The site studied here, on a soluble P-type ATPase from Negativicutes, poses a problem of mixed chemistry. A largely hydrophobic strand offers backbone groups for hydrogen bonding, while acidic and aromatic side chains lie around it. The binder, a nanobody, must accommodate both. Every judgment of binding below, like every structure, comes from computation rather than experiment.

Target sequence: MISVQLPNGRQYEFRHVVFDYDGTLAEEGRMSDEARQLLAELAAKTHVAVITADTFGLAHQELAAVPEVELIILAAGQDGTEKARCIQEWGAEHTVVVGNGVNDQPMFFIAGLKICVLGPEGASTGVLAAANIVVRSPADAIRLLLNSKRLIAILRT

Starting nanobody: QVQLVESGGGLVQTGGSLRLSCAASGRTFSITTIGWFRQAPGKEREFVSSIYLGDGRTFYANSVKGRFTISRDNAKNTVYLQMNSLKAEDTAVYYCAAIVSGIIYTPSPRYYDYWGQGTQVTVSS

Predicted starting complex, target first:
Amino acid sequence: MISVQLPNGRQYEFRHVVFDYDGTLAEEGRMSDEARQLLAELAAKTHVAVITADTFGLAHQELAAVPEVELIILAAGQDGTEKARCIQEWGAEHTVVVGNGVNDQPMFFIAGLKICVLGPEGASTGVLAAANIVVRSPADAIRLLLNSKRLIAILRT
Amino acid sequence: QVQLVESGGGLVQTGGSLRLSCAASGRTFSITTIGWFRQAPGKEREFVSSIYLGDGRTFYANSVKGRFTISRDNAKNTVYLQMNSLKAEDTAVYYCAAIVSGIIYTPSPRYYDYWGQGTQVTVSS
């Protein structure tokens, strides 16, 4: 669980972190070793899932060394609505979402914390506009969630 | 509705082989994915292998990759799990399960909509 206590007394408790894969964790379907290691560290602290249409077909292979992460691969045409349904079942207000694409927008509308990755494959303007936080890489998103002081600094008023 | 019936379990020596079958009936056209799970006494149900019926993609848990092969026979509405090089830790009740939503792959049992009754596999060392 990720707990954040703001100076104004507001408290967040996140039980779930959900990543999109293509364009968020991966570039052309491939992840860095750094991102995999950071995902493993995060999964030791809280539930971590990757929900993806798996555009390049590489997600299962690239996440094989990180079995602590729950991978869900969706059939074509079931993207955004199914992602939102998953986090609604888990408790959307206790979920952090990390994404870049149009199919992440339904999750972004309901999640407790929304992180846009504006990386080499770009981000949709809808996700960017809905985000609480924008980062330039998946490693930065994960480090933010591993370090509560950084997260407090961004969220405090 | 979908019904699943497993068969082919039994007792086998370490290094041996077994082939499990999962026969599907009912509204089989609605099935997206068929998977195999196993549960040893006192342990949680764990993912073994699955096959996406749309294009035939297969997925394997790390502990069984290279030893187990999942396949299908669409004419019989049957999925098979060929288990080779069996080890004592493969001893479990094996369950066939089906997804009728649009999920291609998940290791989590909670997304599987229909379950068989299970078949016992015992590997003697």
């Amino acid at each position: 669980m990720i707990s954040v206590q703001l100076p104004n007394g507001r408290q967040y408790e996140f039980r779930h972190v959900v990543f999109d894969y293509d364009g968020t964790l991966a570039e052309e379907g491939r992840m860095s070793d750094e991102a995999r290691q950071l995902l493993a560290e995060l999964a030791a602290k809280t539930h971590v899932a990757v929900i993806t249409a798996d555009t390049f077909g590489l997600a299962h292979q690239e996440l094989a060394a990180v079995p602590e992460v729950e991978l869900i691969i969706l059939a074509a045409g079931q993207d955004g609505t199914e992602k939102a349904r998953c986090i609604q079942e888990w408790g959307a207000e206790h979920t952090v979402v990390v994404g870049n694409g149009v199919n992440d927008q339904p999750m972004f509308f309901i999640a407790g914390l929304k992180i846009c990755v504006l990386g080499p494959e770009g981000a949709s303007t809808g996700v960017l506009a809905a985000a609480n936080i924008v980062v330039r890489s998946p490693a930065d998103a994960i480090r933010l969630l591993l370090n509560s002081k950084r997260l407090i600094a961004i969220l405090r008023t | 509705q979908v019904q699943l019936v497993e068969s082919g379990g039994g007792l086998v020596q370490t290094g041996g082989s077994l082939r499990l079958s999962c026969a599907a009936s009912g509204r089989t056209f609605s099935i997206t994915t068929i998977g195999w799970f196993r549960q040893a006494p006192g342990k949680e149900r764990e993912f073994v292998s699955s096959i996406y019926l749309g294009d035939g993609r297969t997925f394997y848990a790390n502990s069984v990759k290279g030893r187990f092969t999942i396949s299908r026979d669409n004419a019989k509405n049957t999925v098979y799990l060929q288990m080779n090089s069996l080890k004592a830790e493969d001893t479990a009740v094996y369950y066939c399960a089906a997804i009728v939503s649009g999920i291609i792959y998940t290791p989590s049992p909670r997304y599987y909509d229909y379950w068989g009754q299970g078949t016992q596999v015992t590997v003697s060392s």

Residues are numbered sequentially along each chain, not by an antibody scheme. At the outset, the nanobody's CDR3 loop lies along the target's strand from Glu70 to Leu74, with CDR2 alongside. Every change is made in the nanobody.

## Step 1: Position 102

The first change is Gly102 to Ala, in CDR3, where glycine makes a backbone hydrogen bond with the target's Ala75. The prediction is essentially unmoved, and glycine stays. Alanine keeps the bond, and its methyl group apparently adds little.

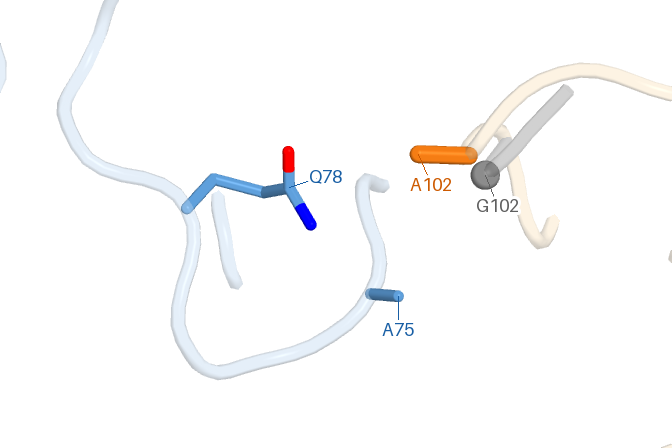
Gly102 to Ala near Ala75 and Gln78, with the old side chain gray, the new one orange and target residues blue. Each close-up shows one of several predicted models, with close polar atoms joined by dashes; a bond that most other predictions lack is treated as absent in the text.

## Step 2: Positions 59 and 103

Phe59 to Gln, in CDR2, accompanies Ile103 to Gln, in CDR3. The phenylalanine rests against the target's His60 and Ile73, the isoleucine against its Ile72 and Leu74. The variant comes out far behind in the prediction and is discarded. It has no reliable placement on the target. Polar amides probably suit these greasy surfaces poorly, though either change could be responsible.

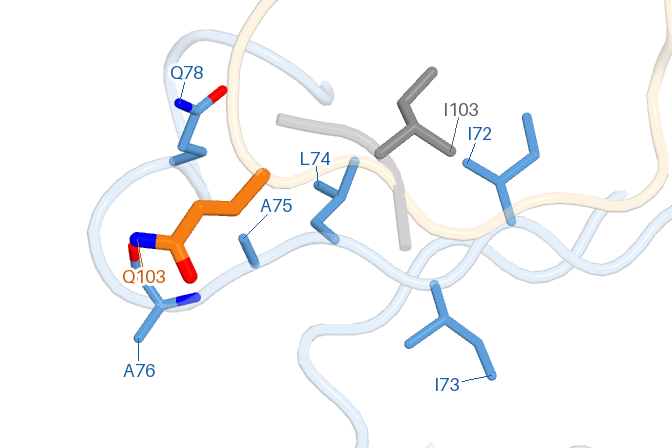
Ile103 to Gln, overlaid on the earlier pose, beside target residues Ile72 to Ala76 and Gln78.

## Step 3: Positions 59 and 111

Phe59 to Ser is paired with Tyr111 to Arg. This CDR3 tyrosine contacts the target's Ile72 and Cys86 and hydrogen-bonds to its Trp90. The predicted effect is strongly negative, so neither is kept. Arginine meets the target's helix at Cys86, Glu89 and Trp90, forming a salt bridge with Glu89. Serine, however, only grazes the target's His60, and framework Asn62 loses its bond to the target's Ala64 backbone. The missing phenyl ring is a plausible cause.

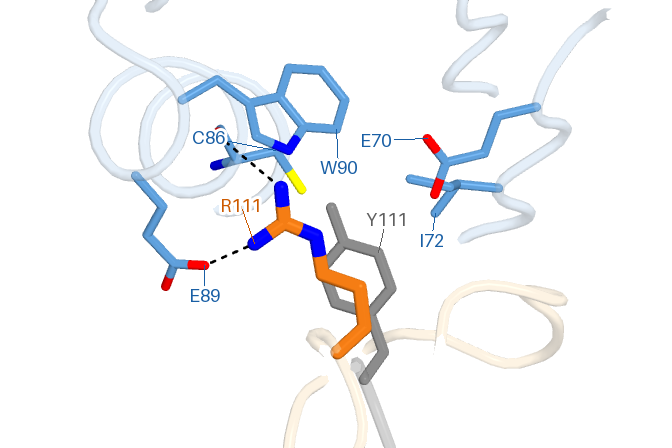
Tyr111 to Arg among target residues Glu70, Ile72, Cys86, Glu89 and Trp90.

## Step 4: Position 107

Pro107 to Tyr replaces a CDR3 residue that only brushes the target's Glu70 and Leu71. The variant comes out ahead in the prediction and becomes the working design. Tyrosine lies against the target's Glu70, which loses its hydrogen bond with the nanobody's Ser108. The gain may reflect added contact or release from proline's backbone constraint.

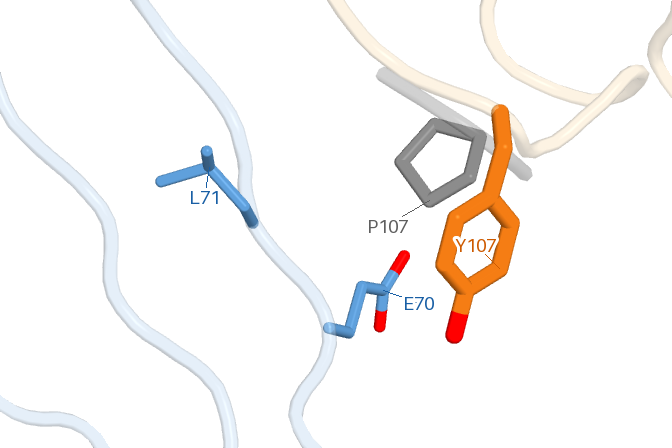
Pro107 to Tyr beside the target's Glu70 and Leu71.

## Step 5: Positions 102 and 106

Gly102 to Tyr comes with Thr106 to Tyr, where the threonine skims the target's Glu70, Leu71 and Ile72. In the prediction the pair falls far behind, and both are dropped. Tyr102 keeps its backbone bond and reaches the target's Gln78 and Glu82. Tyr106 hydrogen-bonds to the target's Glu70 and covers Ile72, which the nanobody's Tyr111 no longer touches. One ring may be displacing another.

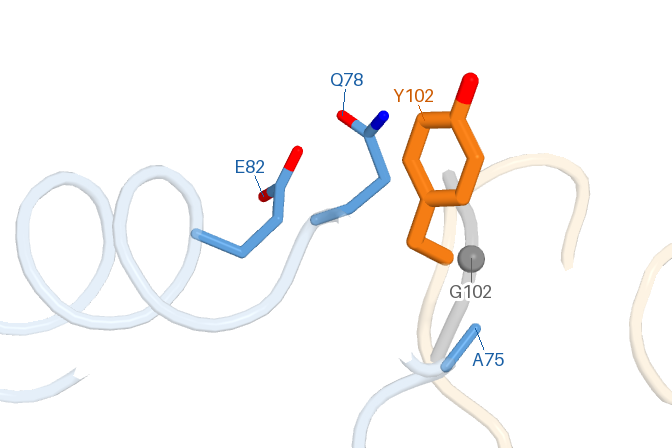
Gly102 to Tyr near the target's Ala75, Gln78 and Glu82.

## Step 6: Positions 102 and 111

Gly102 to Asn is combined with Tyr111 to Arg, removing the ring that touches the target's Ile72 and Trp90. The predicted effect is neutral, leaving the working design unchanged. Asparagine retains the backbone bond and contacts the target's Glu82, while arginine pairs with its Glu89, perhaps compensating for the ring. Since arginine is tolerated here, Phe59 to Ser becomes the likelier culprit in step 3.

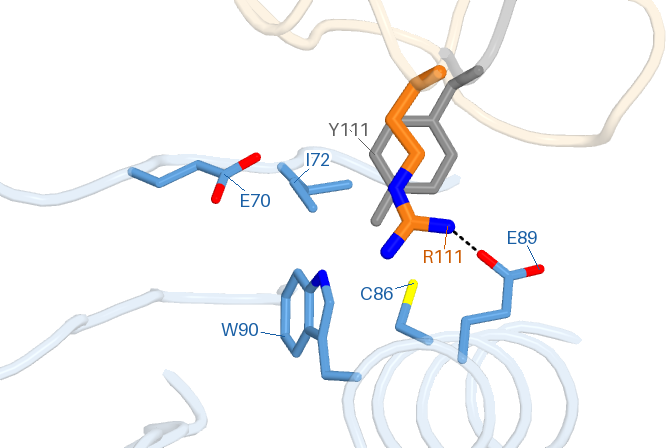
Tyr111 to Arg with the target's Glu70, Ile72, Cys86, Glu89 and Trp90.

## Step 7: Positions 104 and 110

Ile104 to Val and Arg110 to Lys shorten two CDR3 side chains. The isoleucine bonds backbone to backbone with the target's Ile73 and touches Ile73, Leu74 and Ala75; the arginine leans on the target's Trp90. The predicted effect is positive, and both enter the working design. Valine preserves the isoleucine's contacts, whereas lysine hardly reaches the tryptophan. The contacts do not explain the gain, and neither change can be credited alone.

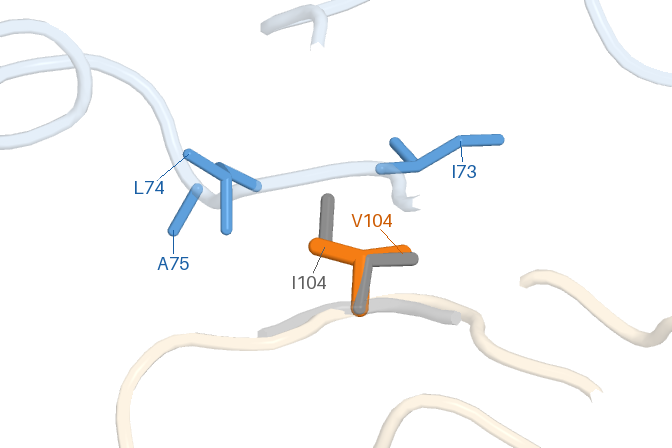
Ile104 to Val against the target's Ile73, Leu74 and Ala75.

## Step 8: Position 106

Thr106 to Tyr is now made alone, at the threonine's light contact with the target's Glu70 to Ile72. It comes out far behind in the prediction, and threonine remains. Tyr106 again bonds to the target's Glu70 and takes over Ile72, while the nanobody's Tyr111 leaves Ile72 and bonds to the target's Glu89. The ring seems to crowd an existing arrangement, which could also account for step 5.

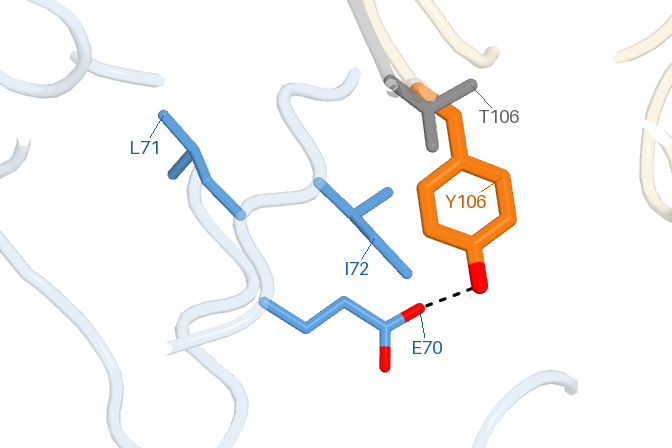
Thr106 to Tyr over the target's Glu70, Leu71 and Ile72.

## Step 9: Positions 104 and 107

Val104 to Ala trims the side chain facing the target's Ile73 to Ala75, and Tyr107 to Met removes the ring lying on its Glu70. The prediction puts this variant ahead, making it the working design. Alanine holds only the target's Ile73, backbone bond included, and methionine just brushes its Leu71.

New contacts appear in CDR2: Tyr52 meets the target's Ala75 and bonds to its Ala76 backbone, and Arg57 forms a salt bridge with the target's Asp54. Less bulk at 104 may let CDR2 approach, although the changes are not separated. The Tyr107 ring is evidently not essential.

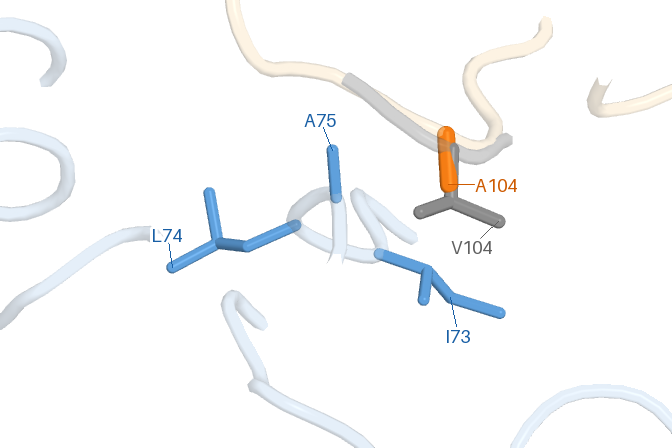
Val104 to Ala beside the target's Ile73, Leu74 and Ala75.

## Step 10: Positions 32 and 105

Thr32 to Val alters a CDR1 residue in faint contact with the target's Ala75. Tyr105 to Thr replaces a CDR3 residue that spans the target's His60, Leu71 and Ile73 and bonds to the Ile73 backbone. A strongly negative predicted effect rules the pair out. Val32 remains peripheral, and Thr105 keeps only the Ile73 contacts. Although the nanobody's Thr106 now engages the target's Leu71 backbone and Ile72, this probably cannot replace the ring.

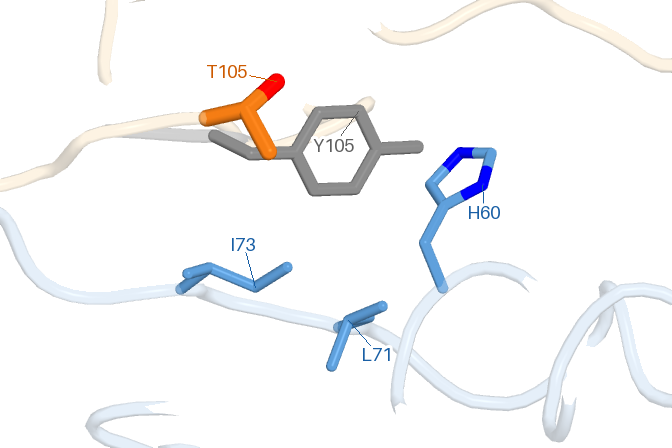
Tyr105 to Thr near the target's His60, Leu71 and Ile73.

## Step 11: Position 52

Tyr52 to Ile changes the CDR2 residue touching the target's Ala75 and Ala76. The variant comes out level in the prediction, and tyrosine is retained. Isoleucine makes no lasting contact, and the nanobody's Ala104 stops resting against the target's Ile73. These interactions therefore seem to contribute little.

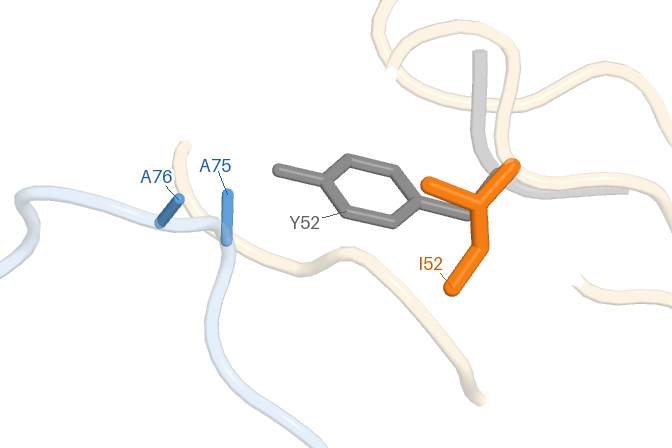
Tyr52 to Ile near the target's Ala75 and Ala76.

## Step 12: Positions 103 and 104

Ile103 to Val and Ala104 to Tyr alter the residues lying on the target's Ile72 and Ile73, respectively. The predicted effect is large and negative, so the working design stands. Valine still touches the target's Ile72, and tyrosine spreads across Ile73 to Ala75 with the backbone bond intact. In CDR2, Tyr52 loses its hydrogen bond, while Arg57 gains one to the target's Gly57 backbone. Bulk at 104 may disturb CDR2, but the valine could share the blame.

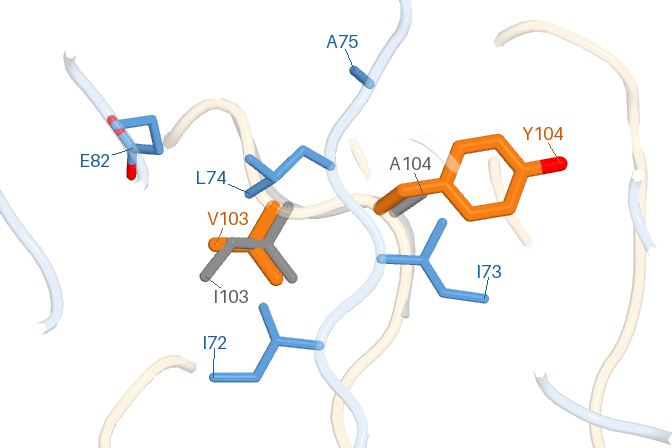
Ile103 to Val and Ala104 to Tyr with target residues Ile72 to Ala75 and Glu82.

## Step 13: Positions 52 and 111

Tyr52 to Lys and Tyr111 to Ile replace the rings at the target's Ala75 and Ala76 and at its Ile72 and Trp90. The variant trails far behind in the prediction and is set aside. Its position on the target is uncertain. Each tyrosine has been replaced before without net loss, so these particular substitutes may be at fault: isoleucine cannot offer the polar bond that tyrosine or arginine makes at 111, and lysine brings charge toward nonpolar residues.

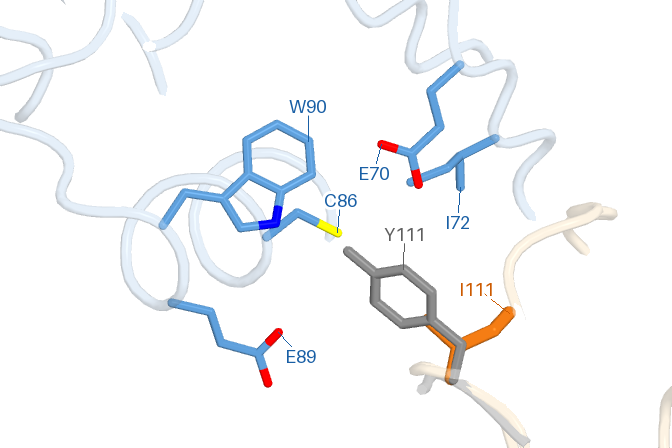
Tyr111 to Ile, overlaid on the earlier pose, with the target's Glu70, Ile72, Cys86, Glu89 and Trp90.

## Step 14: Positions 59 and 102

Phe59 to Thr removes the ring against the target's His60 and Ile73, and Gly102 to Arg adds a long, charged side chain by its Ala75. The predicted effect is sharply negative, and neither is adopted. No dependable pose emerges. The result fits the earlier losses on replacing Phe59, though the arginine may contribute.

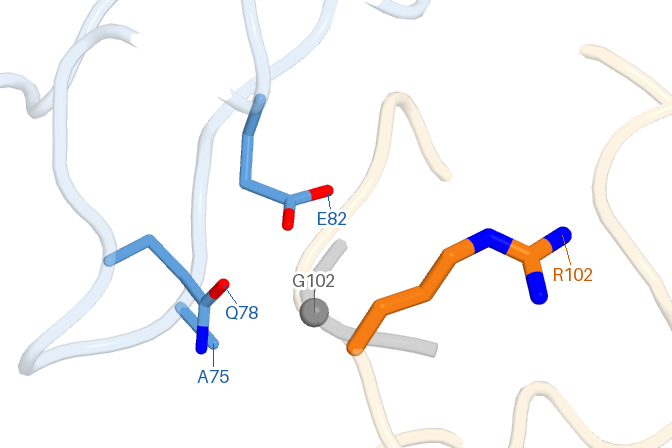
Gly102 to Arg, overlaid on the earlier pose, near the target's Ala75, Gln78 and Glu82.

## Step 15: Position 105

Tyr105 to Arg exchanges the ring spanning the target's His60, Leu71 and Ile73 for a flexible cation. This variant comes out far behind in the prediction, and tyrosine stays. Arginine makes backbone bonds with the target's Leu71 and Ile73, touches Ile72 and forms a salt bridge with Glu82. Yet it abandons the target's His60, the nanobody's Phe59 leaves Ile73, and Tyr52 loses its contacts. The tyrosine probably helps seat CDR2 as well.

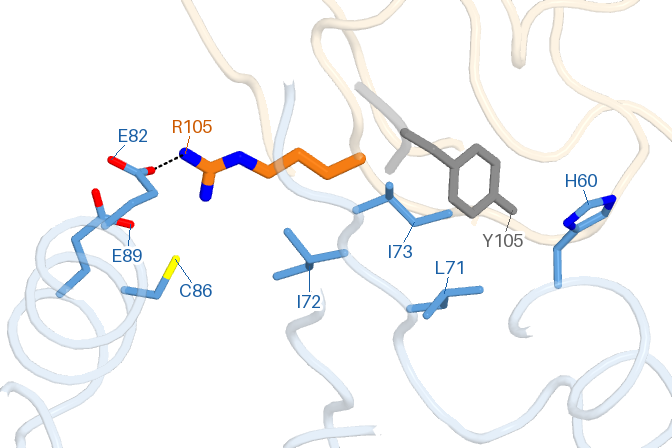
Tyr105 to Arg among the target's His60, Leu71, Ile72, Ile73, Glu82, Cys86 and Glu89.

## What the target asks of a binder

The best design comes from step 9. It carries Ile104 to Ala, Pro107 to Met and Arg110 to Lys, and comes out far ahead of the start in the prediction, with a confidently modelled interface.

Final nanobody: QVQLVESGGGLVQTGGSLRLSCAASGRTFSITTIGWFRQAPGKEREFVSSIYLGDGRTFYANSVKGRFTISRDNAKNTVYLQMNSLKAEDTAVYYCAAIVSGIAYTMSPKYYDYWGQGTQVTVSS

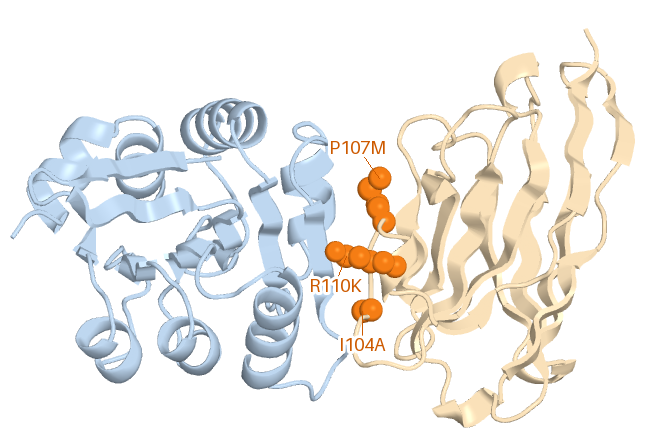
The final complex, with the target pale blue, the nanobody pale orange and side chains that differ from the start as orange spheres.

The predictions favor a CDR3 whose backbone bonds to the target's Ile73 through positions 104 and 105, and to its Ala75 through 102. They favor aromatic rings at 59 and 105 against the target's His60 and Ile73, with the firmest evidence for Tyr105, and a hydrophobic residue at 103 against its Ile72. Position 111 appears to suit a long side chain that can bond to the target's Trp90 or Glu89.

Small residues are favored at 104 and 106, and glycine, alanine or asparagine appear acceptable at 102. Proline need not be kept at 107. In CDR2, Arg57 pairs with the target's Asp54, though its value is untested, and Tyr52 seems dispensable. The predictions argue against small or polar replacements for the rings at 59 and 105, and against crowding the strand with tyrosine at 106 or possibly 104, even when such changes add hydrogen bonds or salt bridges.